Engineer: The surface our nanobody covers is a mostly helical patch of a bacterial addiction module antidote protein, where aromatic and aliphatic side chains lie among acidic ones.

The target sequence is: MKHEINDFDPAEYLDNDEMIAGYLSDALETQDPAFIADAIGVVARAKGMKRVAEDAGVSRESLYRALSANGNPEFGTVLKVLASLNIKLIAQPDSVKPHNTAA

The starting nanobody is: EVQLVESGGGVVQPGGSLRLSCAASGFTSGNPTMYWYRQAAGIERELIASISKGGRAFYVDSVKGRFTISRDNSENTMYLQMNSLRAEDTGLYYCARWVFYRDEDDSGPAFIYLYWGQGTLVTVSS

Predicted starting complex, target first:
Amino acid sequence: MKHEINDFDPAEYLDNDEMIAGYLSDALETQDPAFIADAIGVVARAKGMKRVAEDAGVSRESLYRALSANGNPEFGTVLKVLASLNIKLIAQPDSVKPHNTAA
Amino acid sequence: EVQLVESGGGVVQPGGSLRLSCAASGFTSGNPTMYWYRQAAGIERELIASISKGGRAFYVDSVKGRFTISRDNSENTMYLQMNSLRAEDTGLYYCARWVFYRDEDDSGPAFIYLYWGQGTLVTVSS
């Protein structure tokens, strides 16, 4: 293992828009709600949980729970959080949609 | 065991070219976004390029037009073609990827971390 043994915090690497976009995109690719909720929560904490909760119209405590690995946030909440972070969701075709391998 | 192994570094004259490789092995799933970082002496690692699962590339301004990132998902390998090299490109080049891990029984927490290779040295000198 080449990473730090103790406390790895993804927020240390989320200091530019491309790392944030790649991080969230990779989380979305898992199709696992727990990874996705947690990843959005990490970005929200890195950018400012107080402001994000205010913009989303929820308490900070509620947002913490919703954006945890055990959370199940409503999609409307997710969109408000991303809007507060100046992050837009953009749909892209699956890279295998053209059936590059003639599936 | 998981590994990211960079190769292809070396000594080159200004204006020269090098091609770096990053071979991934032992990872259980996915073709995540892959990143190239570089670290010059005395400064922090900096992101220089990334490539998504589907091949969408990003470059920082200082390398745009000179470097080309690519990947071969069937070989689990990412590449960085570096042309028109300059002295300021000297440094240790790392590949990295995000790892999303959950215990098999689903009762444990999910873990997300950035995994790094060991780096390959590029020296651009006259």

Numbering runs sequentially along each chain, with no antibody scheme. How are the designs judged?

Analyst: All structures and binding changes come from computational prediction, not from the lab. Each design is compared with its parent, the best design up to that point.

Engineer: Binder A110, in CDR3, rests against target F35. Is A110→I predicted to bind worse than the parent?

Analyst: No, it is predicted to bind better, and it becomes the parent. Isoleucine keeps target F35 and also reaches A34, D38 and A69, although binder Y37 loses target M19. The larger hydrophobic side chain probably fills space that alanine leaves empty.

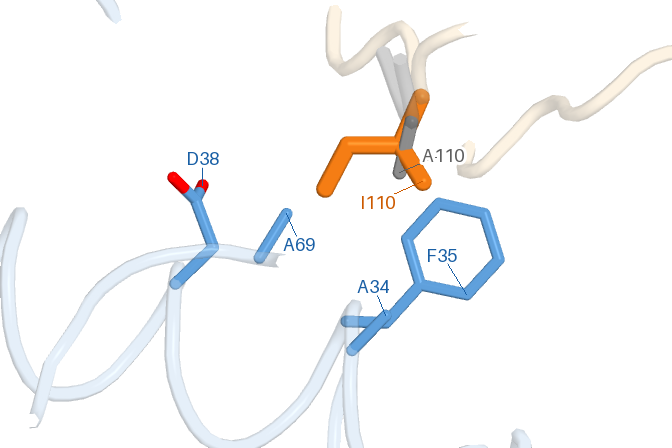
A110→I, with the old side chain in gray, the new one in orange, and target A34, F35, D38 and A69 in blue. Throughout, dashed lines are the polar contacts of just the one model drawn; the text goes by what most predictions agree on, which may be fewer bonds.

Engineer: W98 in CDR3 lies against target F8, P10, Y13 and Y23. Does W98→M retain, exceed or fall short of the parent's binding?

Analyst: It falls far short in the prediction. Methionine keeps only target Y23, the pose shifts, and binder F100 and I110 lose some packing too. A thin, flexible chain apparently cannot bridge the residues that the broad indole ring spans.

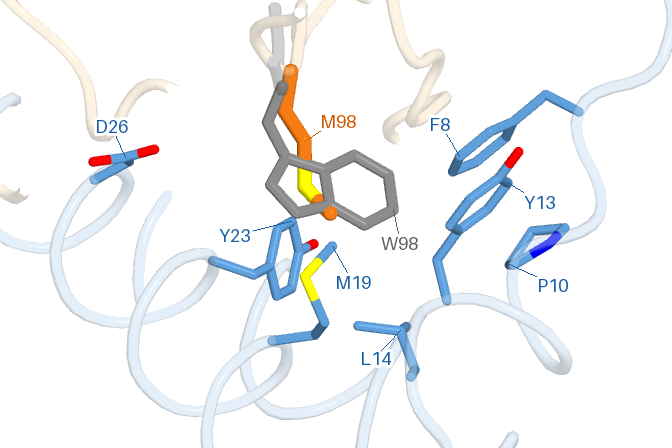
W98→M beside target F8, P10, Y13 and Y23.

Engineer: T33 in CDR1 hydrogen-bonds to target D26 through both backbone and side chain. Does T33→G impair binding?

Analyst: No, predicted binding is left intact, and the parent stays. Glycine keeps the backbone bond to target D26, which suggests that the threonine hydroxyl adds little.

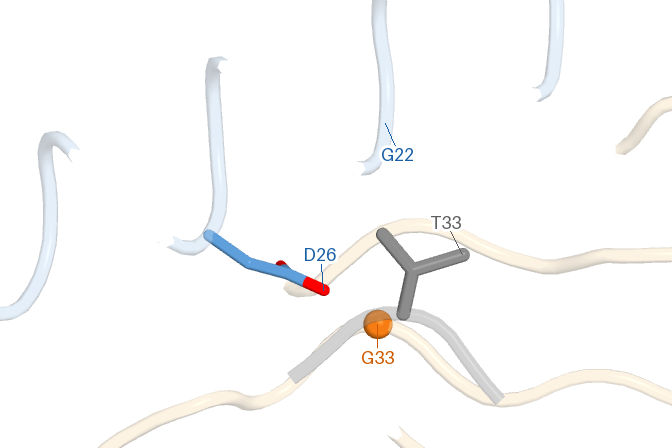
T33→G beside target G22 and D26.

Engineer: Y101 in CDR3 only grazes target F35. How does Y101→Q rate: helps, hurts or neutral?

Analyst: Neutral, as modelled, so it is not carried forward. Glutamine makes the same glancing contact, and the position seems too peripheral for the ring to matter.

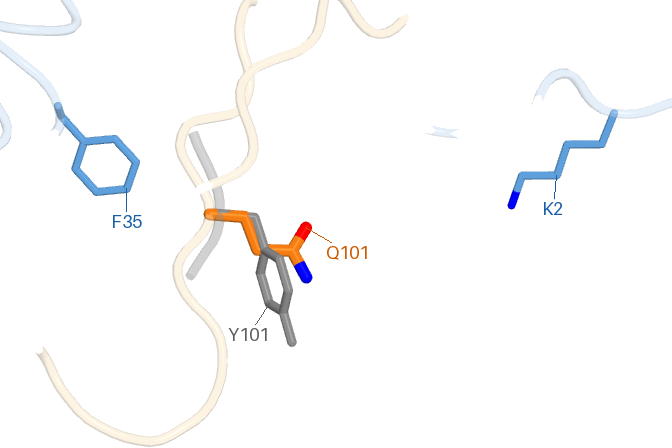
Y101→Q with target K2 and F35.

Engineer: Y35 in CDR1 sits against target M19. Is Y35→L likely to hurt the interaction?

Analyst: Yes, it is predicted to hurt badly. The design cannot be placed reliably on the target, so its contacts are unknown. Aromatic rings pair well with methionine, and leucine may lack the reach or flat face needed here.

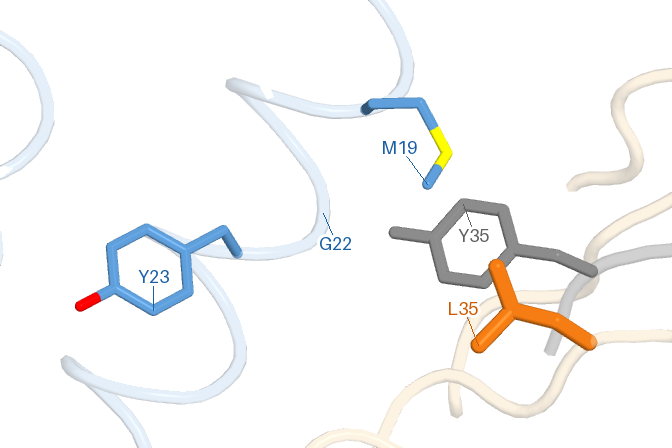
The site of Y35→L, with target M19, G22 and Y23.

Engineer: I112 in CDR3 touches target Y23 and F35. Is the I112→S design a worse binder than the parent?

Analyst: No, its computed binding is better, and it is the new parent. Serine gives up target F35 but stays against Y23 and hydrogen-bonds to it. A small polar partner seems to suit that tyrosine. The gain comes even though binder F100 loses target T30 and binder R102 loses its salt bridge to target D32.

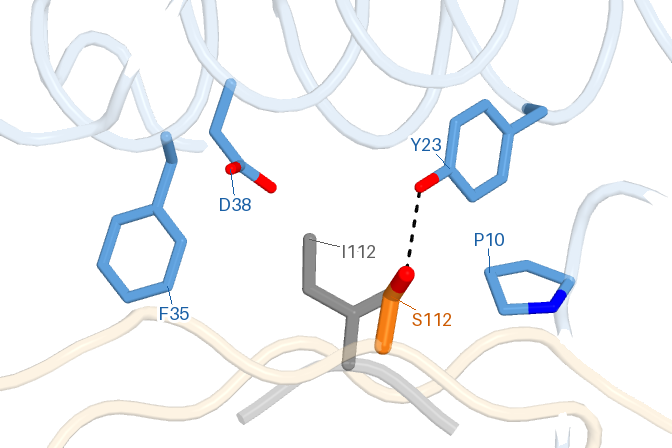
I112→S among target P10, Y23, F35 and D38.

Engineer: Binder W98 now contacts target F8, P10, Y13, L14, M19 and Y23. Does W98→I match the parent, beat it or fall short?

Analyst: Predicted binding falls short by a wide margin. Isoleucine reaches only target Y13 and Y23, the pose moves, and binder Y113 and L114 come away from target F8. As with methionine, being hydrophobic appears insufficient without tryptophan's size and shape.

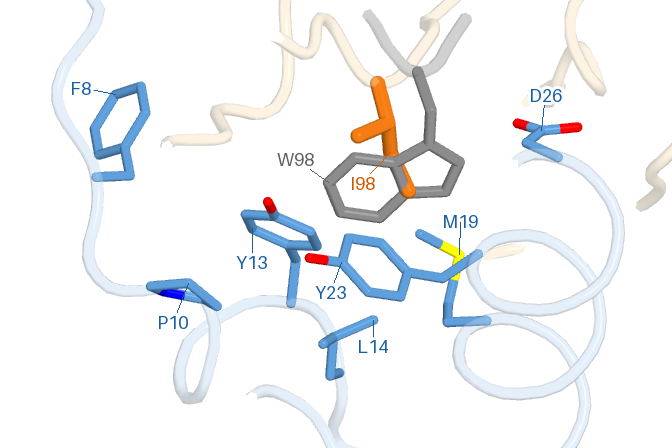
W98→I with target F8, P10, Y13, L14, M19 and Y23.

Engineer: F58 in CDR2 leans on target E18. Does F58→L impair binding?

Analyst: Yes, modelled binding is impaired. Leucine still touches target E18, while binder Y37 loses target Y13 and several CDR3 residues pick up target I5. A flat ring may cover the glutamate's carbon chain better, but the contacts do not clearly explain the drop.

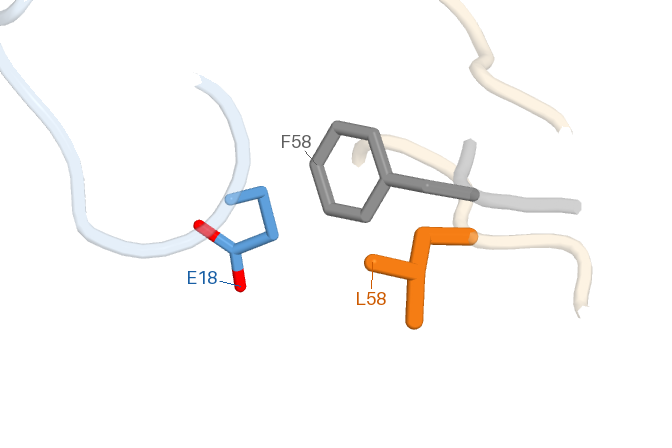
F58→L next to target E18.

Engineer: Binder I110 nestles among target A34, F35, D38 and A69. Is I110→Y helpful, harmful or neutral?

Analyst: Neutral in the prediction, so isoleucine stays. Tyrosine touches the same residues. Elsewhere, binder Y115 gains target M1, while binder F100 and R102 lose target A27 and F35, respectively. The site seems to accept extra bulk without rewarding it.

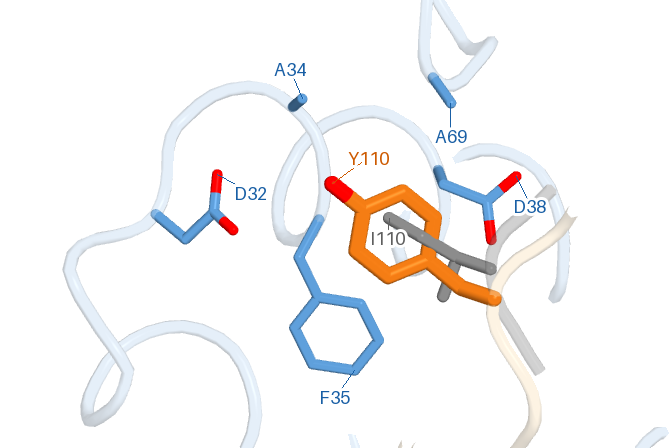
I110→Y with target D32, A34, F35, D38 and A69.

Engineer: Take two CDR3 mutations together. R102 touches target F35 and hydrogen-bonds to target N70, while L114 covers target F8 and Y13. Is R102→N + L114→D likely to hurt?

Analyst: Yes, the expected loss is large, and no dependable pose emerges. Putting a charged aspartate against aromatic rings is a plausible cause, but its effect cannot be separated from the loss of the arginine.

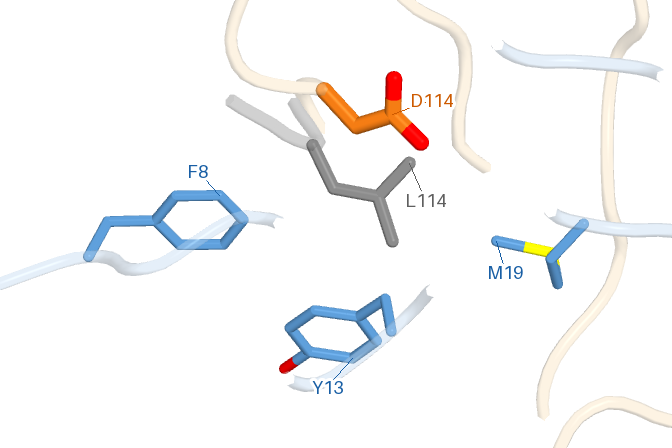
L114→D, with the design laid onto the parent's pose, beside target F8, Y13 and M19.

Engineer: P32 in CDR1 just brushes target D26, and F100 in CDR3 lies across target Y23, D26, A27 and F35. Does P32→G + F100→V bind worse than the parent?

Analyst: Yes, it is predicted to be worse. Glycine remains marginal, valine keeps only target F35, and the pose shifts, with binder K53 meeting target E29. Losing the ring's coverage could explain this, though glycine may also loosen CDR1.

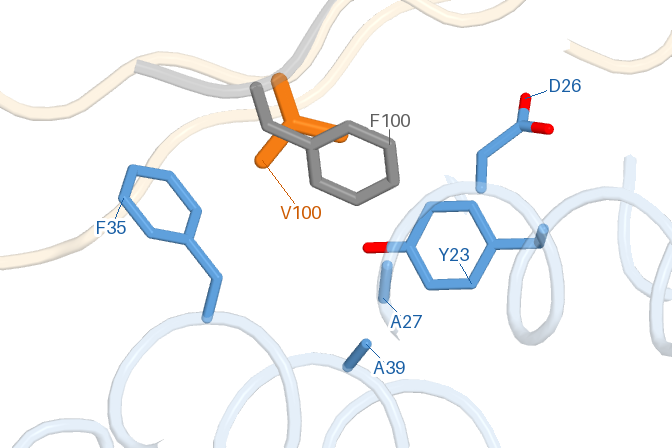
F100→V with target Y23, D26, A27 and F35.

Engineer: S107 in CDR3 scarcely reaches target N70. Does S107→Y retain the parent's binding, exceed it or fall short?

Analyst: It retains it, as computed, and the parent is unchanged. Tyrosine finds no stable contact, though binder Y113 gains target I5. This part of the loop probably faces mostly solvent.

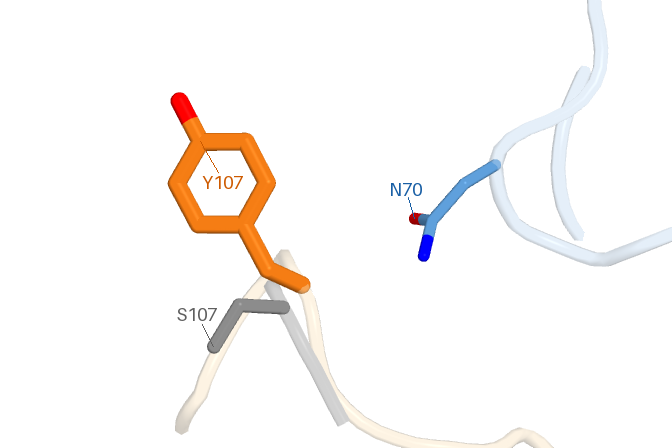
S107→Y with target N70.

Engineer: Binder T33 touches target G22 and hydrogen-bonds to D26, while binder W98 spans target F8, P10, Y13, L14, M19 and Y23. Does T33→N + W98→M impair binding?

Analyst: Yes, predicted binding is severely impaired. Asparagine hydrogen-bonds to the backbone of target G22 and keeps its own backbone bond to D26. Methionine touches only target Y23 and D26, the pose shifts, and binder W116 loses target Y13. W98→M is the likelier cause, since it does similar damage alone in an earlier parent.

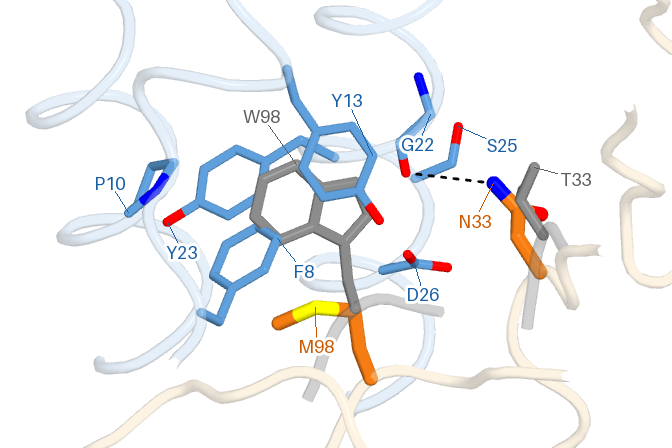
T33→N + W98→M with target F8, P10, Y13, G22, Y23 and D26.

Engineer: Binder Y35 rests on target M19, and binder F100 on target Y23, D26, A27 and F35. How does Y35→T + F100→I rate?

Analyst: It hurts greatly in the model. Threonine hardly reaches target M19, and isoleucine keeps only target Y23 and F35. In the altered pose, binder W98 also loses target M19, and binder L114 loses target F8. Removing both rings probably disturbs the surrounding packing, but their shares are unknown.

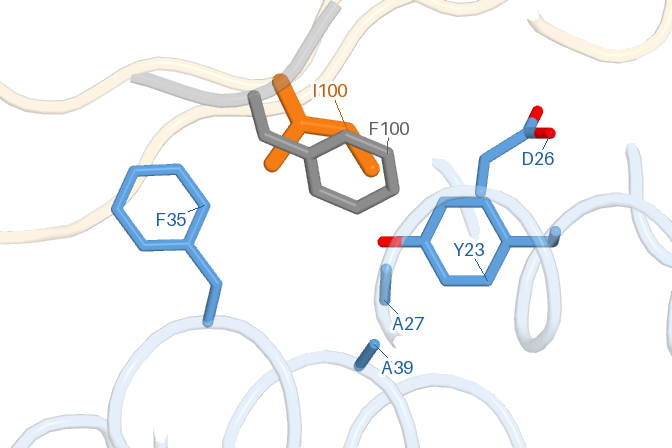
F100→I with target Y23, D26, A27 and F35.

Engineer: Binder S112 touches target Y23 and hydrogen-bonds to it. Would S112→Y be expected to hurt the interaction?

Analyst: Yes, the prediction is far worse. Tyrosine touches target P10, Y23, D38, A39 and V42, and hydrogen-bonds to D38 and the A39 backbone. Yet the bond to target Y23 is gone, the pose shifts, and binder Y37 and I110 lose target Y13 and A34, respectively. The ring probably makes room by displacing the binder, so more contacts need not mean a better fit.

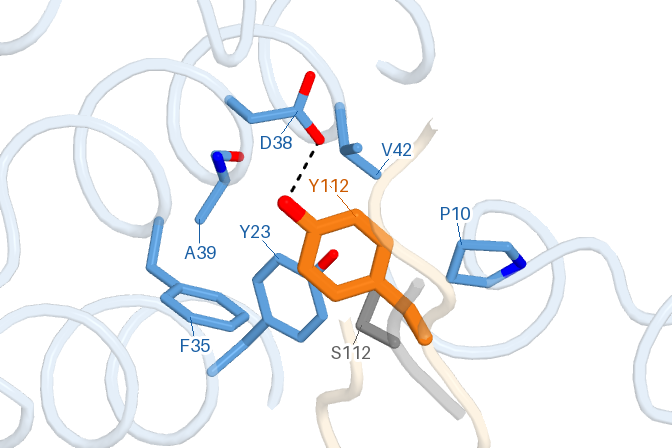
S112→Y among target P10, Y23, D38, A39 and V42.

Engineer: Binder T33 meets target G22 and D26, and binder I110 meets target A34, F35, D38 and A69. Is T33→N + I110→V worse at binding than the parent?

Analyst: No, it is predicted to be better, and both mutations are carried forward. Asparagine keeps the backbone and side-chain bonds to target D26, rests against it, and adds a bond to the backbone of target G22. Valine keeps isoleucine's partners. Binder F100 regains target T30, and binder R102 trades target F35 for the salt bridge with target D32. The added hydrogen bond may help, as may valine's smaller size, but neither mutation is tested alone.

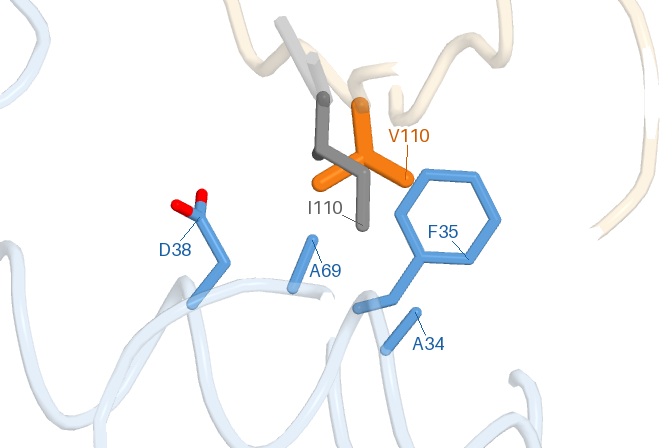
I110→V among target A34, F35, D38 and A69.

Engineer: Binder F58 still lies against target E18. Does F58→Y retain, exceed or fall short of this parent's binding?

Analyst: It retains the predicted binding, and phenylalanine stays. Tyrosine makes the same contact with target E18. Set beside the leucine result, this suggests that the ring matters and the hydroxyl adds little.

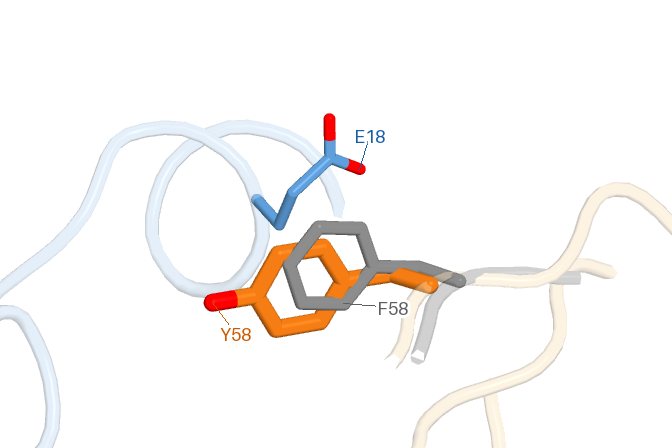
F58→Y next to target E18.

Engineer: Which design is best overall?

Analyst: The one carrying T33→N + A110→V + I112→S relative to the start. It is predicted to bind far better than the starting nanobody, and its interface is modelled with confidence.

Its sequence is: EVQLVESGGGVVQPGGSLRLSCAASGFTSGNPNMYWYRQAAGIERELIASISKGGRAFYVDSVKGRFTISRDNSENTMYLQMNSLRAEDTGLYYCARWVFYRDEDDSGPVFSYLYWGQGTLVTVSS

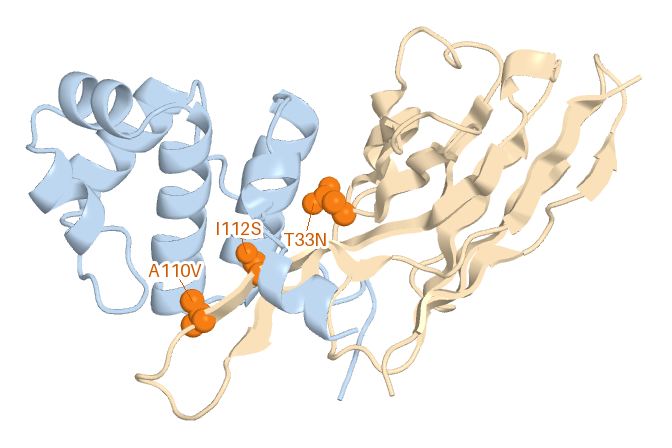
The whole final complex, with the target in pale blue, the binder in pale orange, and the side chains that differ from the start as orange spheres.

Engineer: What does this target want from a binder?

Analyst: The predictions favor an aromatic core. Binder W98 spreads across target F8, P10, Y13, L14, M19 and Y23, binder Y35 covers target M19, and a ring at binder position 58 lies on target E18. Binder F100, spanning target Y23 and F35, and binder L114, on target F8 and Y13, also look worth keeping, although that evidence comes from paired mutations.

Around the core, they favor something larger than alanine at binder position 110, such as valine or isoleucine, and a small polar serine at 112 to hydrogen-bond with target Y23. Binder position 33 holds target D26 through its backbone, and asparagine there can also bond to target G22. Binder positions 101 and 107 appear tolerant.

The predictions argue against replacing the core rings with smaller nonaromatic side chains, against forcing a bulky ring into position 112, and, less certainly, against placing a charge on target F8 and Y13.